Single substitutions in a minibinder against RimP

The surface covered by the binder consisted of a β-strand, the helix beside it and the adjoining loops of ribosome maturation factor RimP from Bacteroidales. The binder was a 93-residue miniprotein.

Target sequence: MDKEKIISSIGNAVGERGCFIVDVTVSRDNDIVLTIEKETGDIDLEDCVSVNDAFLAIFDKDAEDYSLTVTSAGLEQPFKVPKQYAKAIGSAVEVQLKGGRKITGILTEADDEGISLRYSRKEAVEGKKKKVIVEHEDRFTHEETNSVVPHIVFTK

Starting binder sequence: QLLTPAELARLRRAVRAFQETESVEAADDFIAVREELGPERVEPVFFPPGEPASERRARLLAGLASPDPEERVAALRKIFPGQFAVTTRVRRR

Modelled complex:
Amino acid sequence: MDKEKIISSIGNAVGERGCFIVDVTVSRDNDIVLTIEKETGDIDLEDCVSVNDAFLAIFDKDAEDYSLTVTSAGLEQPFKVPKQYAKAIGSAVEVQLKGGRKITGILTEADDEGISLRYSRKEAVEGKKKKVIVEHEDRFTHEETNSVVPHIVFTK
Amino acid sequence: QLLTPAELARLRRAVRAFQETESVEAADDFIAVREELGPERVEPVFFPPGEPASERRARLLAGLASPDPEERVAALRKIFPGQFAVTTRVRRR
Repeated sequence: MDKEKIISSIGNAVGERGCFIVDVTVSRDNDIVLTIEKETGDIDLEDCVSVNDAFLAIFDKDAEDYSLTVTSAGLEQPFKVPKQYAKAIGSAVEVQLKGGRKITGILTEADDEGISLRYSRKEAVEGKKKKVIVEHEDRFTHEETNSVVPHIVFTK
Repeated sequence: QLLTPAELARLRRAVRAFQETESVEAADDFIAVREELGPERVEPVFFPPGEPASERRARLLAGLASPDPEERVAALRKIFPGQFAVTTRVRRR
């Protein structure tokens, strides 16, 4: 089955549920994974079921065998579409930069050019015996970033 | 102080159980694990190190301590959104 045909065919049904498509993957064996997220608020199982049922109504069993998994976007999954960035403004994210640097902070802006991230560090300040917390706000282009994910701290 | 690998594994299992069910029982199991390990040691799971205090952070922490179990679930869902999947196999006739 064709990924672009899936996206164009199911887009209205996904939108009617108040969701948006994050990703579509299609294996050689027609194992289809449709990843969705809620535009506002929290996705639930009924959202996934409703989209699943709409897909089956559009792509019934006339032509091909397939397996469909409708899933919510998970934790530790990189943002893939602009709406995920927009939804995450004001929330904690982890940004992996090209070159291996990782920064964790609050996403303050996101647009076609890049993102803005606010974070704090303890830094040595001239004339003080102990480090102080210094707030930073830095901007990164999308070309400078490898990934942006929701923040979860798991060592290793 | 950082969590040990075993302590992190306990937290990950509790988070996963909550994400799959979003039940009061799973939320309270996570909260109990957090209290046992020490809220300060678990705090980086919610907020990055060095993150400035915010009203959102204060509201989430207050929600985890709420006497109302539905408020505890709601707070934890904001930190660890649910992960749902529905799988259907379709065979040609």

All structures and binding effects described here were predicted by computation, and none was measured. Each step made one substitution in the incumbent, the best design up to that point. The starting design could not be placed reliably on the target.

1. Q83P, in the binder loop just before its strand, was predicted to impair binding. Neither version had a dependable bound model, so there were no contacts to compare. Proline removes a backbone NH and restricts the chain, either of which may have been costly here. The starting design remained the incumbent.

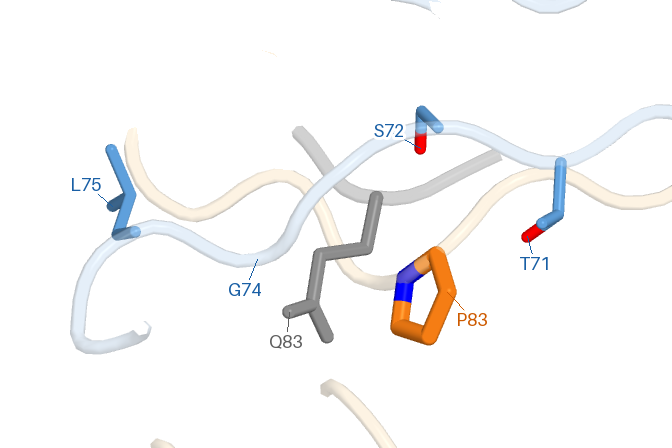
Q83P is shown with the old side chain in gray, the new one in orange, and target residues T71, S72, G74 and L75 in blue. Only one of the repeated predictions is pictured each time, with dashes for its possible hydrogen bonds; the text goes by what most predictions agree on, which may be fewer bonds.

2. V90L, in the binder's strand, scored below the starting design and was dropped. The placement on the target again stayed uncertain, so contacts offered no explanation. Leucine is hydrophobic like valine but lacks the β-branching that favors an extended backbone, a possible reason for the decline.

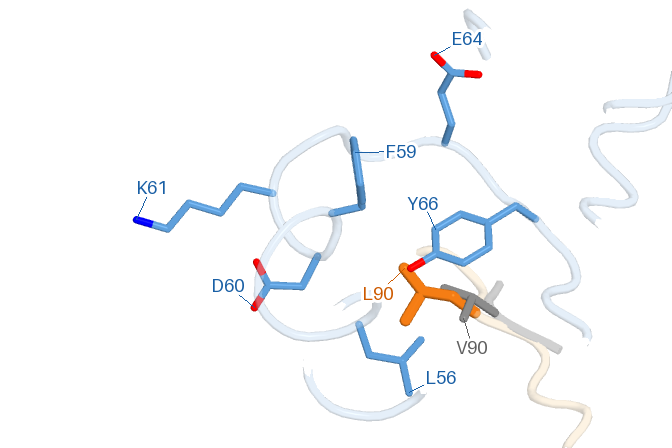
V90L is shown with target residues L56, F59, D60, K61, E64 and Y66.

3. P52Y, in a binder loop, outperformed the starting design in silico. The complex now had a definable arrangement, in which Y52 only grazed target Q77. So light a contact hardly accounted for the gain, and releasing the loop from proline's constraint may have contributed. This variant became the incumbent.

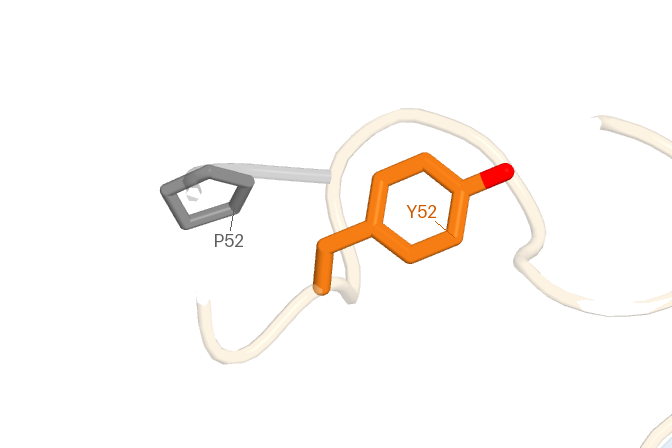
P52Y is shown with the old binder laid onto the new pose and no target residue near enough to draw.

4. R34V, in the binder's second helix, was computed to be strongly unfavorable and was discarded. R34 had made no lasting contact with the target, yet the valine variant had no reliable placement. The effect was presumably indirect, perhaps because valine suits a helix less well than arginine or because a positive charge was removed.

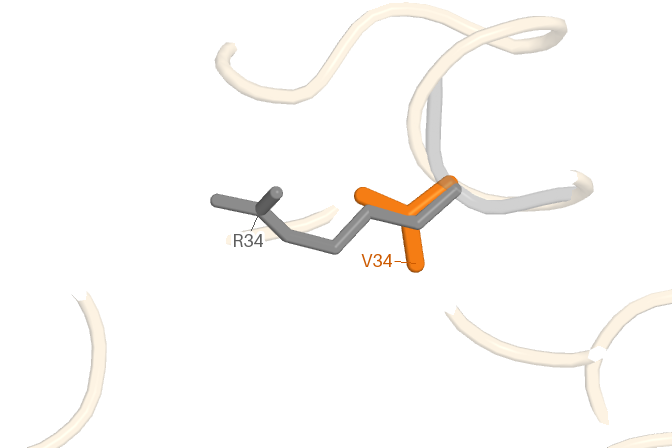
R34V is shown with the variant laid onto the earlier design's pose and no target residue within drawing range.

5. G82A, in the loop leading into the binder's strand, was predicted to diminish binding sharply. The backbone of G82 had hydrogen-bonded to target S72, whereas with alanine no convincing complex emerged. Glycine allows backbone angles and close approaches that even a methyl group hinders, and this turn may have needed that freedom. G82 stayed.

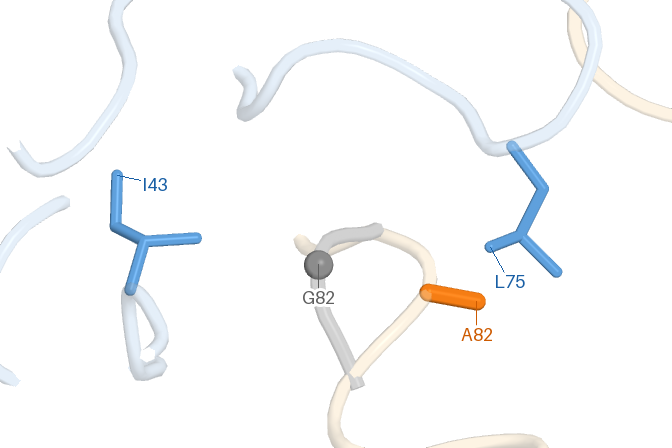
G82A is shown with target residues I43 and L75.

6. L8I, in the binder's first helix, underperformed the incumbent in silico and was not kept. Both side chains merely brushed target V49, but the variant lost the salt bridge between binder R16 and target E46. The β-branched isoleucine may have shifted the helix enough to disturb a charge pair two turns away.

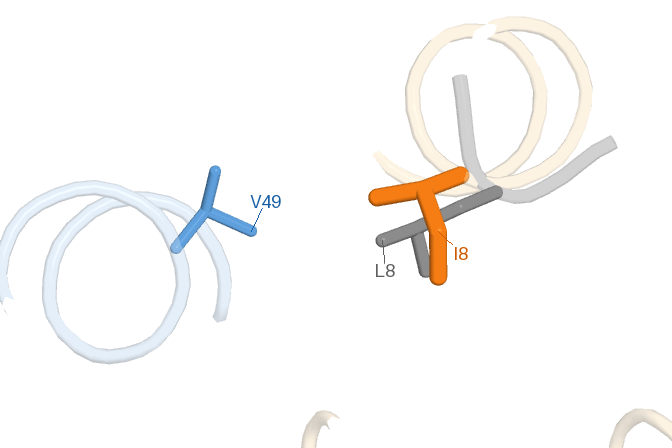
L8I is shown with target residue V49.

7. A85Q, in the binder's strand, scored below the incumbent. Alanine had rested against target T71, and glutamine reached both T69 and T71. Elsewhere, however, the salt bridge from binder R16 to target E46 disappeared again. The broader local contact apparently did not repay that loss, and alanine was retained.

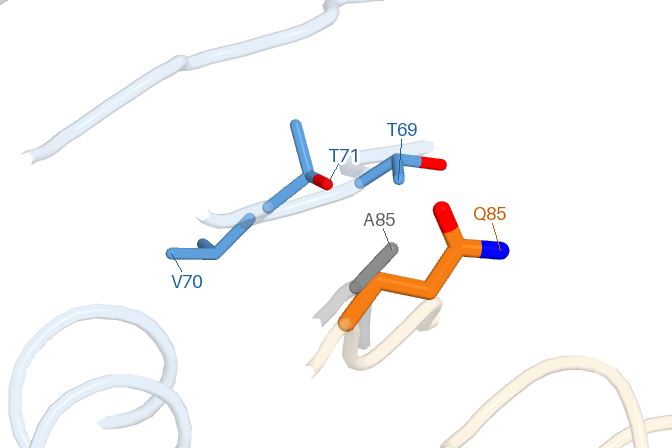
A85Q is shown with target residues T69, V70 and T71.

8. A53Y, next to Y52 in the binder loop, was predicted to impair binding severely and was set aside. A53 had made glancing contact with target E76, and the variant could not be positioned with confidence. The loop may have had no room for a second aromatic ring so near the target.

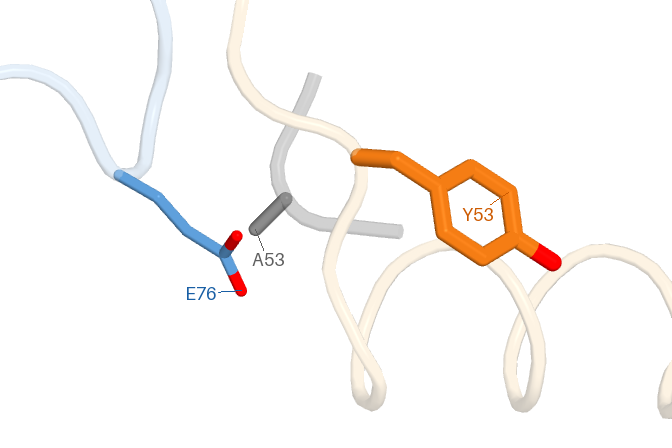
A53Y is shown with target residue E76, the variant having been laid onto the earlier design's pose.

9. F84R, at the start of the binder's strand, scored far below the incumbent. F84 had lain against target I43, D44 and L45 while its backbone hydrogen-bonded to T71 and S72. With arginine, the bound arrangement became uncertain. Despite the acidic D44 nearby, this spot seemed to call for a largely nonpolar side chain, and F84 was kept.

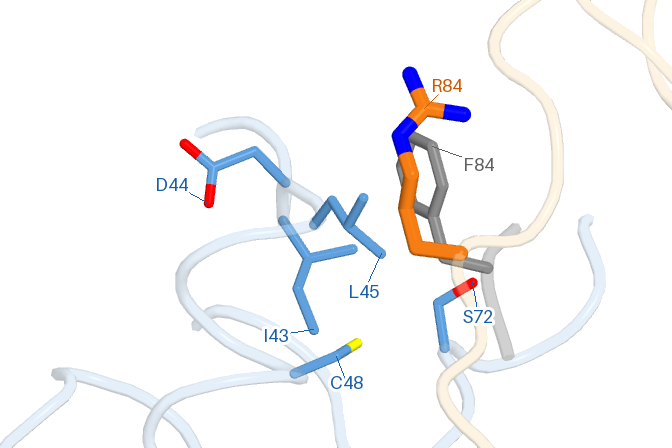
F84R is shown with target residues I43, D44, L45, C48 and S72.

10. Q19E, in the binder's first helix, was predicted to improve binding. Glutamine had skimmed target D44, and glutamate held no persistent target contact. The contacts did not explain the gain, particularly as the new negative charge lay near an acidic part of the target. Q19E was carried forward, making P52Y+Q19E the incumbent.

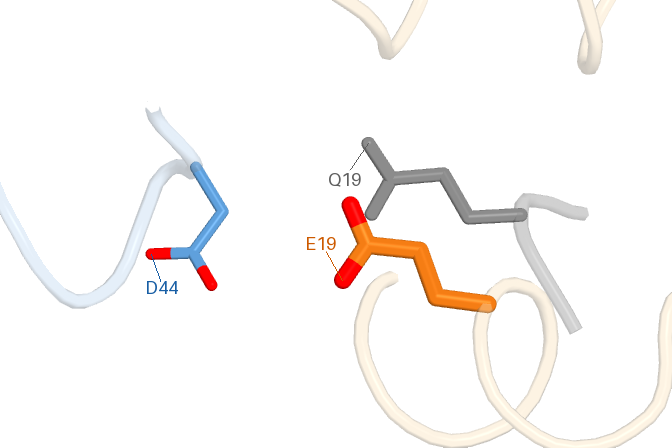
Q19E is shown with target residue D44.

11. V45Y, in the binder's third helix, was computed to be highly unfavorable and was rejected. Binder V45 had just reached target L45, whereas the tyrosine variant gave no trustworthy complex. A large ring may have been too much for the space that valine occupied.

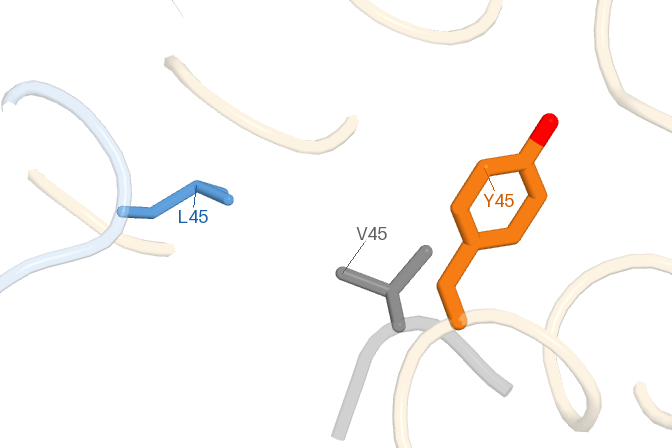
V45Y is shown with target residue L45, the variant having been laid onto the earlier design's pose.

12. V45W, at the same helical position, underperformed by a wide margin in silico. The light contact with target L45 again gave way to an unresolved placement. Since tryptophan lacks tyrosine's hydroxyl and fared similarly, bulk was the likelier shared problem. Valine remained.

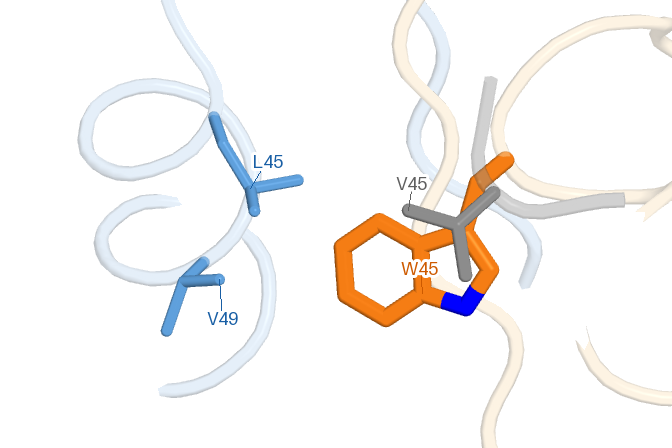
V45W is shown with target residues L45 and V49.

13. A85L, in the binder's strand, was predicted to diminish binding greatly. Alanine had sat against target T71, but leucine left the binder without a dependable position. Together with step 7, this suggested that the site preferred a small side chain to a longer one, whether polar or hydrophobic. The incumbent was unchanged.

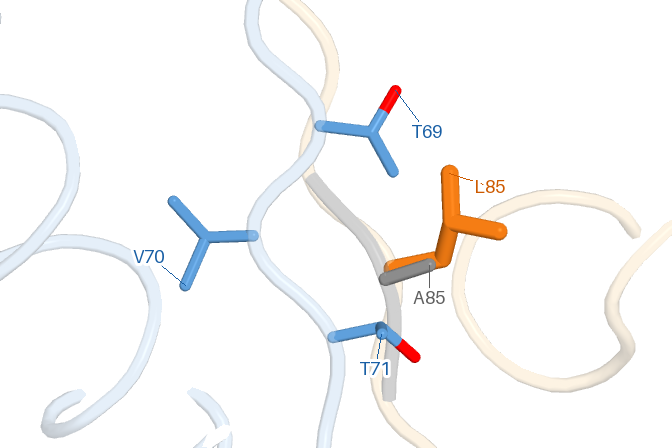
A85L is shown with target residues T69, V70 and T71.

14. V90Y, toward the end of the binder's strand, scored below the incumbent. Tyrosine preserved valine's packing and backbone pairing with target Y66, and it also leaned on target D60 and hydrogen-bonded to its backbone. Binder T87 gained packing against target T69. These added contacts did not explain the decline, although this step and step 2 both fitted a preference for a compact, β-branched residue. V90 was kept.

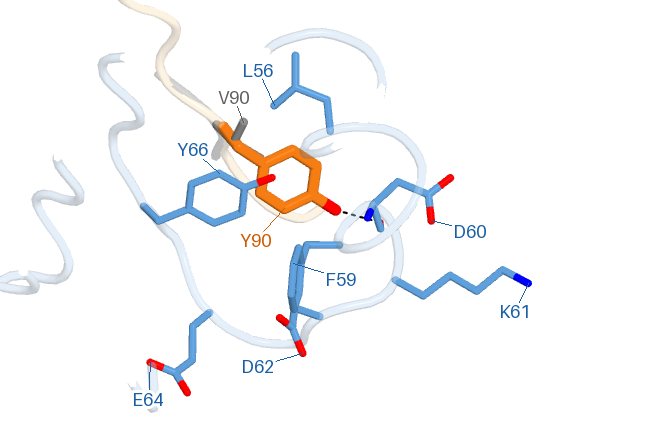
V90Y is shown with target residues L56, F59, D60, K61, D62, E64 and Y66.

15. P81Q, in the binder's fifth helix, was predicted to boost binding greatly. Proline had lightly touched target D42 and L75, and glutamine retained only the faint L75 contact. The gains appeared elsewhere: binder V45 now packed against target L45, and binder Q83 hydrogen-bonded to the backbone of target S72. Removing proline may have let the segment before the strand settle more closely. P52Y+Q19E+P81Q became the incumbent.

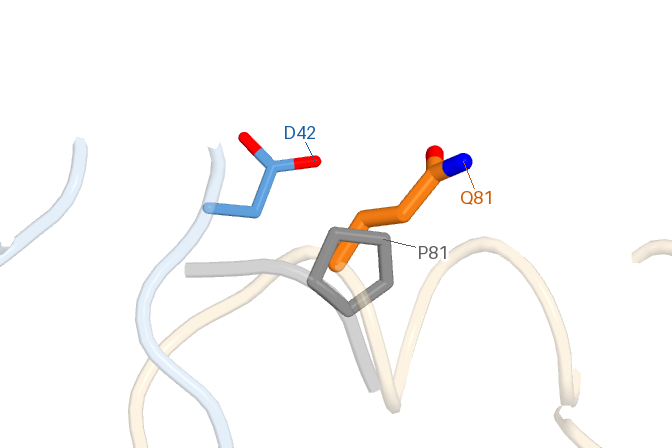
P81Q is shown with target residue D42.

16. F84L, at the start of the binder's strand, scored about level with the incumbent and was not adopted. Leucine preserved the packing against target D44 and L45 and the backbone hydrogen bonds to T71 and S72, though binder V86 lost its contact with target C48. An aromatic ring therefore seemed dispensable when another hydrophobic group took its place.

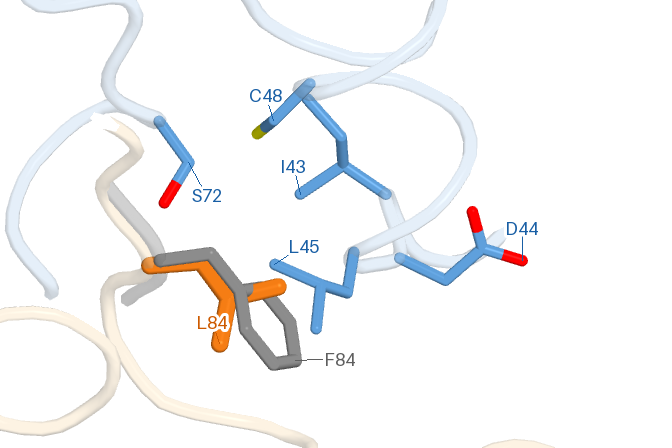
F84L is shown with target residues I43, D44, L45, C48 and S72.

17. F84Y, at the same position, left predicted binding essentially unchanged. Tyrosine reproduced phenylalanine's contacts with target D44, L45, T71 and S72, and its hydroxyl found no new partner. The tolerance of leucine and tyrosine, but not arginine, pointed to a need for uncharged bulk. F84 stayed in place.

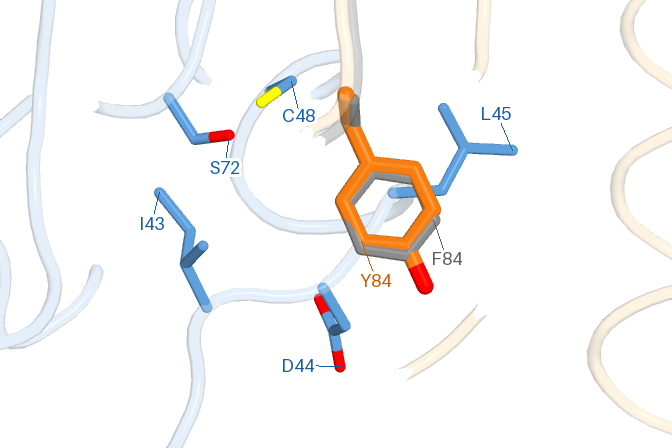
F84Y is shown with target residues I43, D44, L45, C48 and S72.

18. E19Y, in the binder's first helix, was computed to be roughly neutral. In the incumbent, E19 now sat close to the like charge of target D44, and tyrosine replaced that pairing with packing against D44. Relieving a repulsion might have been expected to help, so contacts again failed to explain this position. E19 was retained.

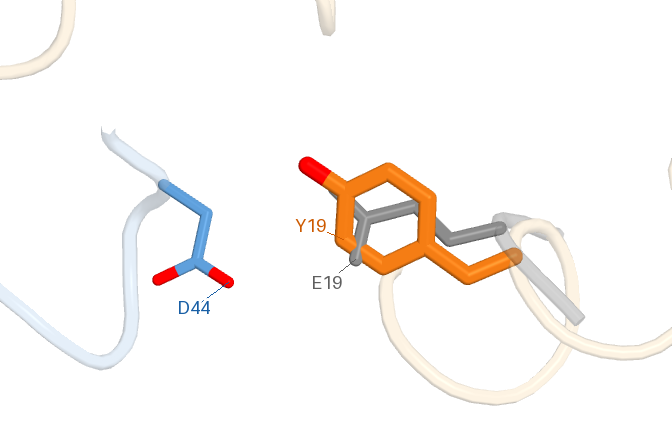
E19Y is shown with target residue D44.

The best design overall was the incumbent from step 15, carrying Q19E+P52Y+P81Q. It scored far above the starting design, and its interface was modelled with confidence.

Final binder sequence: QLLTPAELARLRRAVRAFEETESVEAADDFIAVREELGPERVEPVFFPPGEYASERRARLLAGLASPDPEERVAALRKIFQGQFAVTTRVRRR

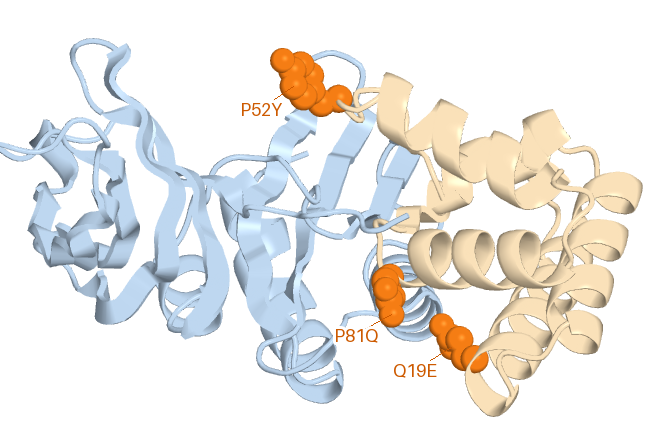
The final complex is shown with the target in pale blue, the binder in pale orange, and the side chains that differ from the start as orange spheres.

Against this target, the predictions favored a binder that paired a strand with the target's own. Binder F84, V86, T88 and V90 made backbone hydrogen bonds with target S72, V70, L68 and Y66, respectively. The first three also packed along the target's helix, at L45, C48, N52 and L56. The preferred side chains were sizeable and uncharged at binder position 84 (F, L or Y), small at 85 and compact at 90, with glycine at 82 leading into the strand. Polar residues added hydrogen bonds, from binder Q83 to target T71 and S72, from T87 to target T69, and from T88 to target N52.

Around the strand, the favored model placed binder R12 and R16 in salt bridges with target E46, binder V45 against target L45, and binder R56 and K78 against target F154. Of these, only position 45 was varied, and valine was preferred there. Two of the three retained substitutions replaced prolines at the rim of the interface, and their predicted benefit appeared to be mostly indirect.

The predictions disfavored aromatic bulk at binder positions 45 and 53, larger side chains at 82, 85 and 90, arginine at 84 and proline at 83. They also went against the β-branched replacements at helical positions 8 and 34, and against both variants seen to lose the R16 salt bridge. Extra contact from a bigger side chain was not in itself enough to improve predicted binding.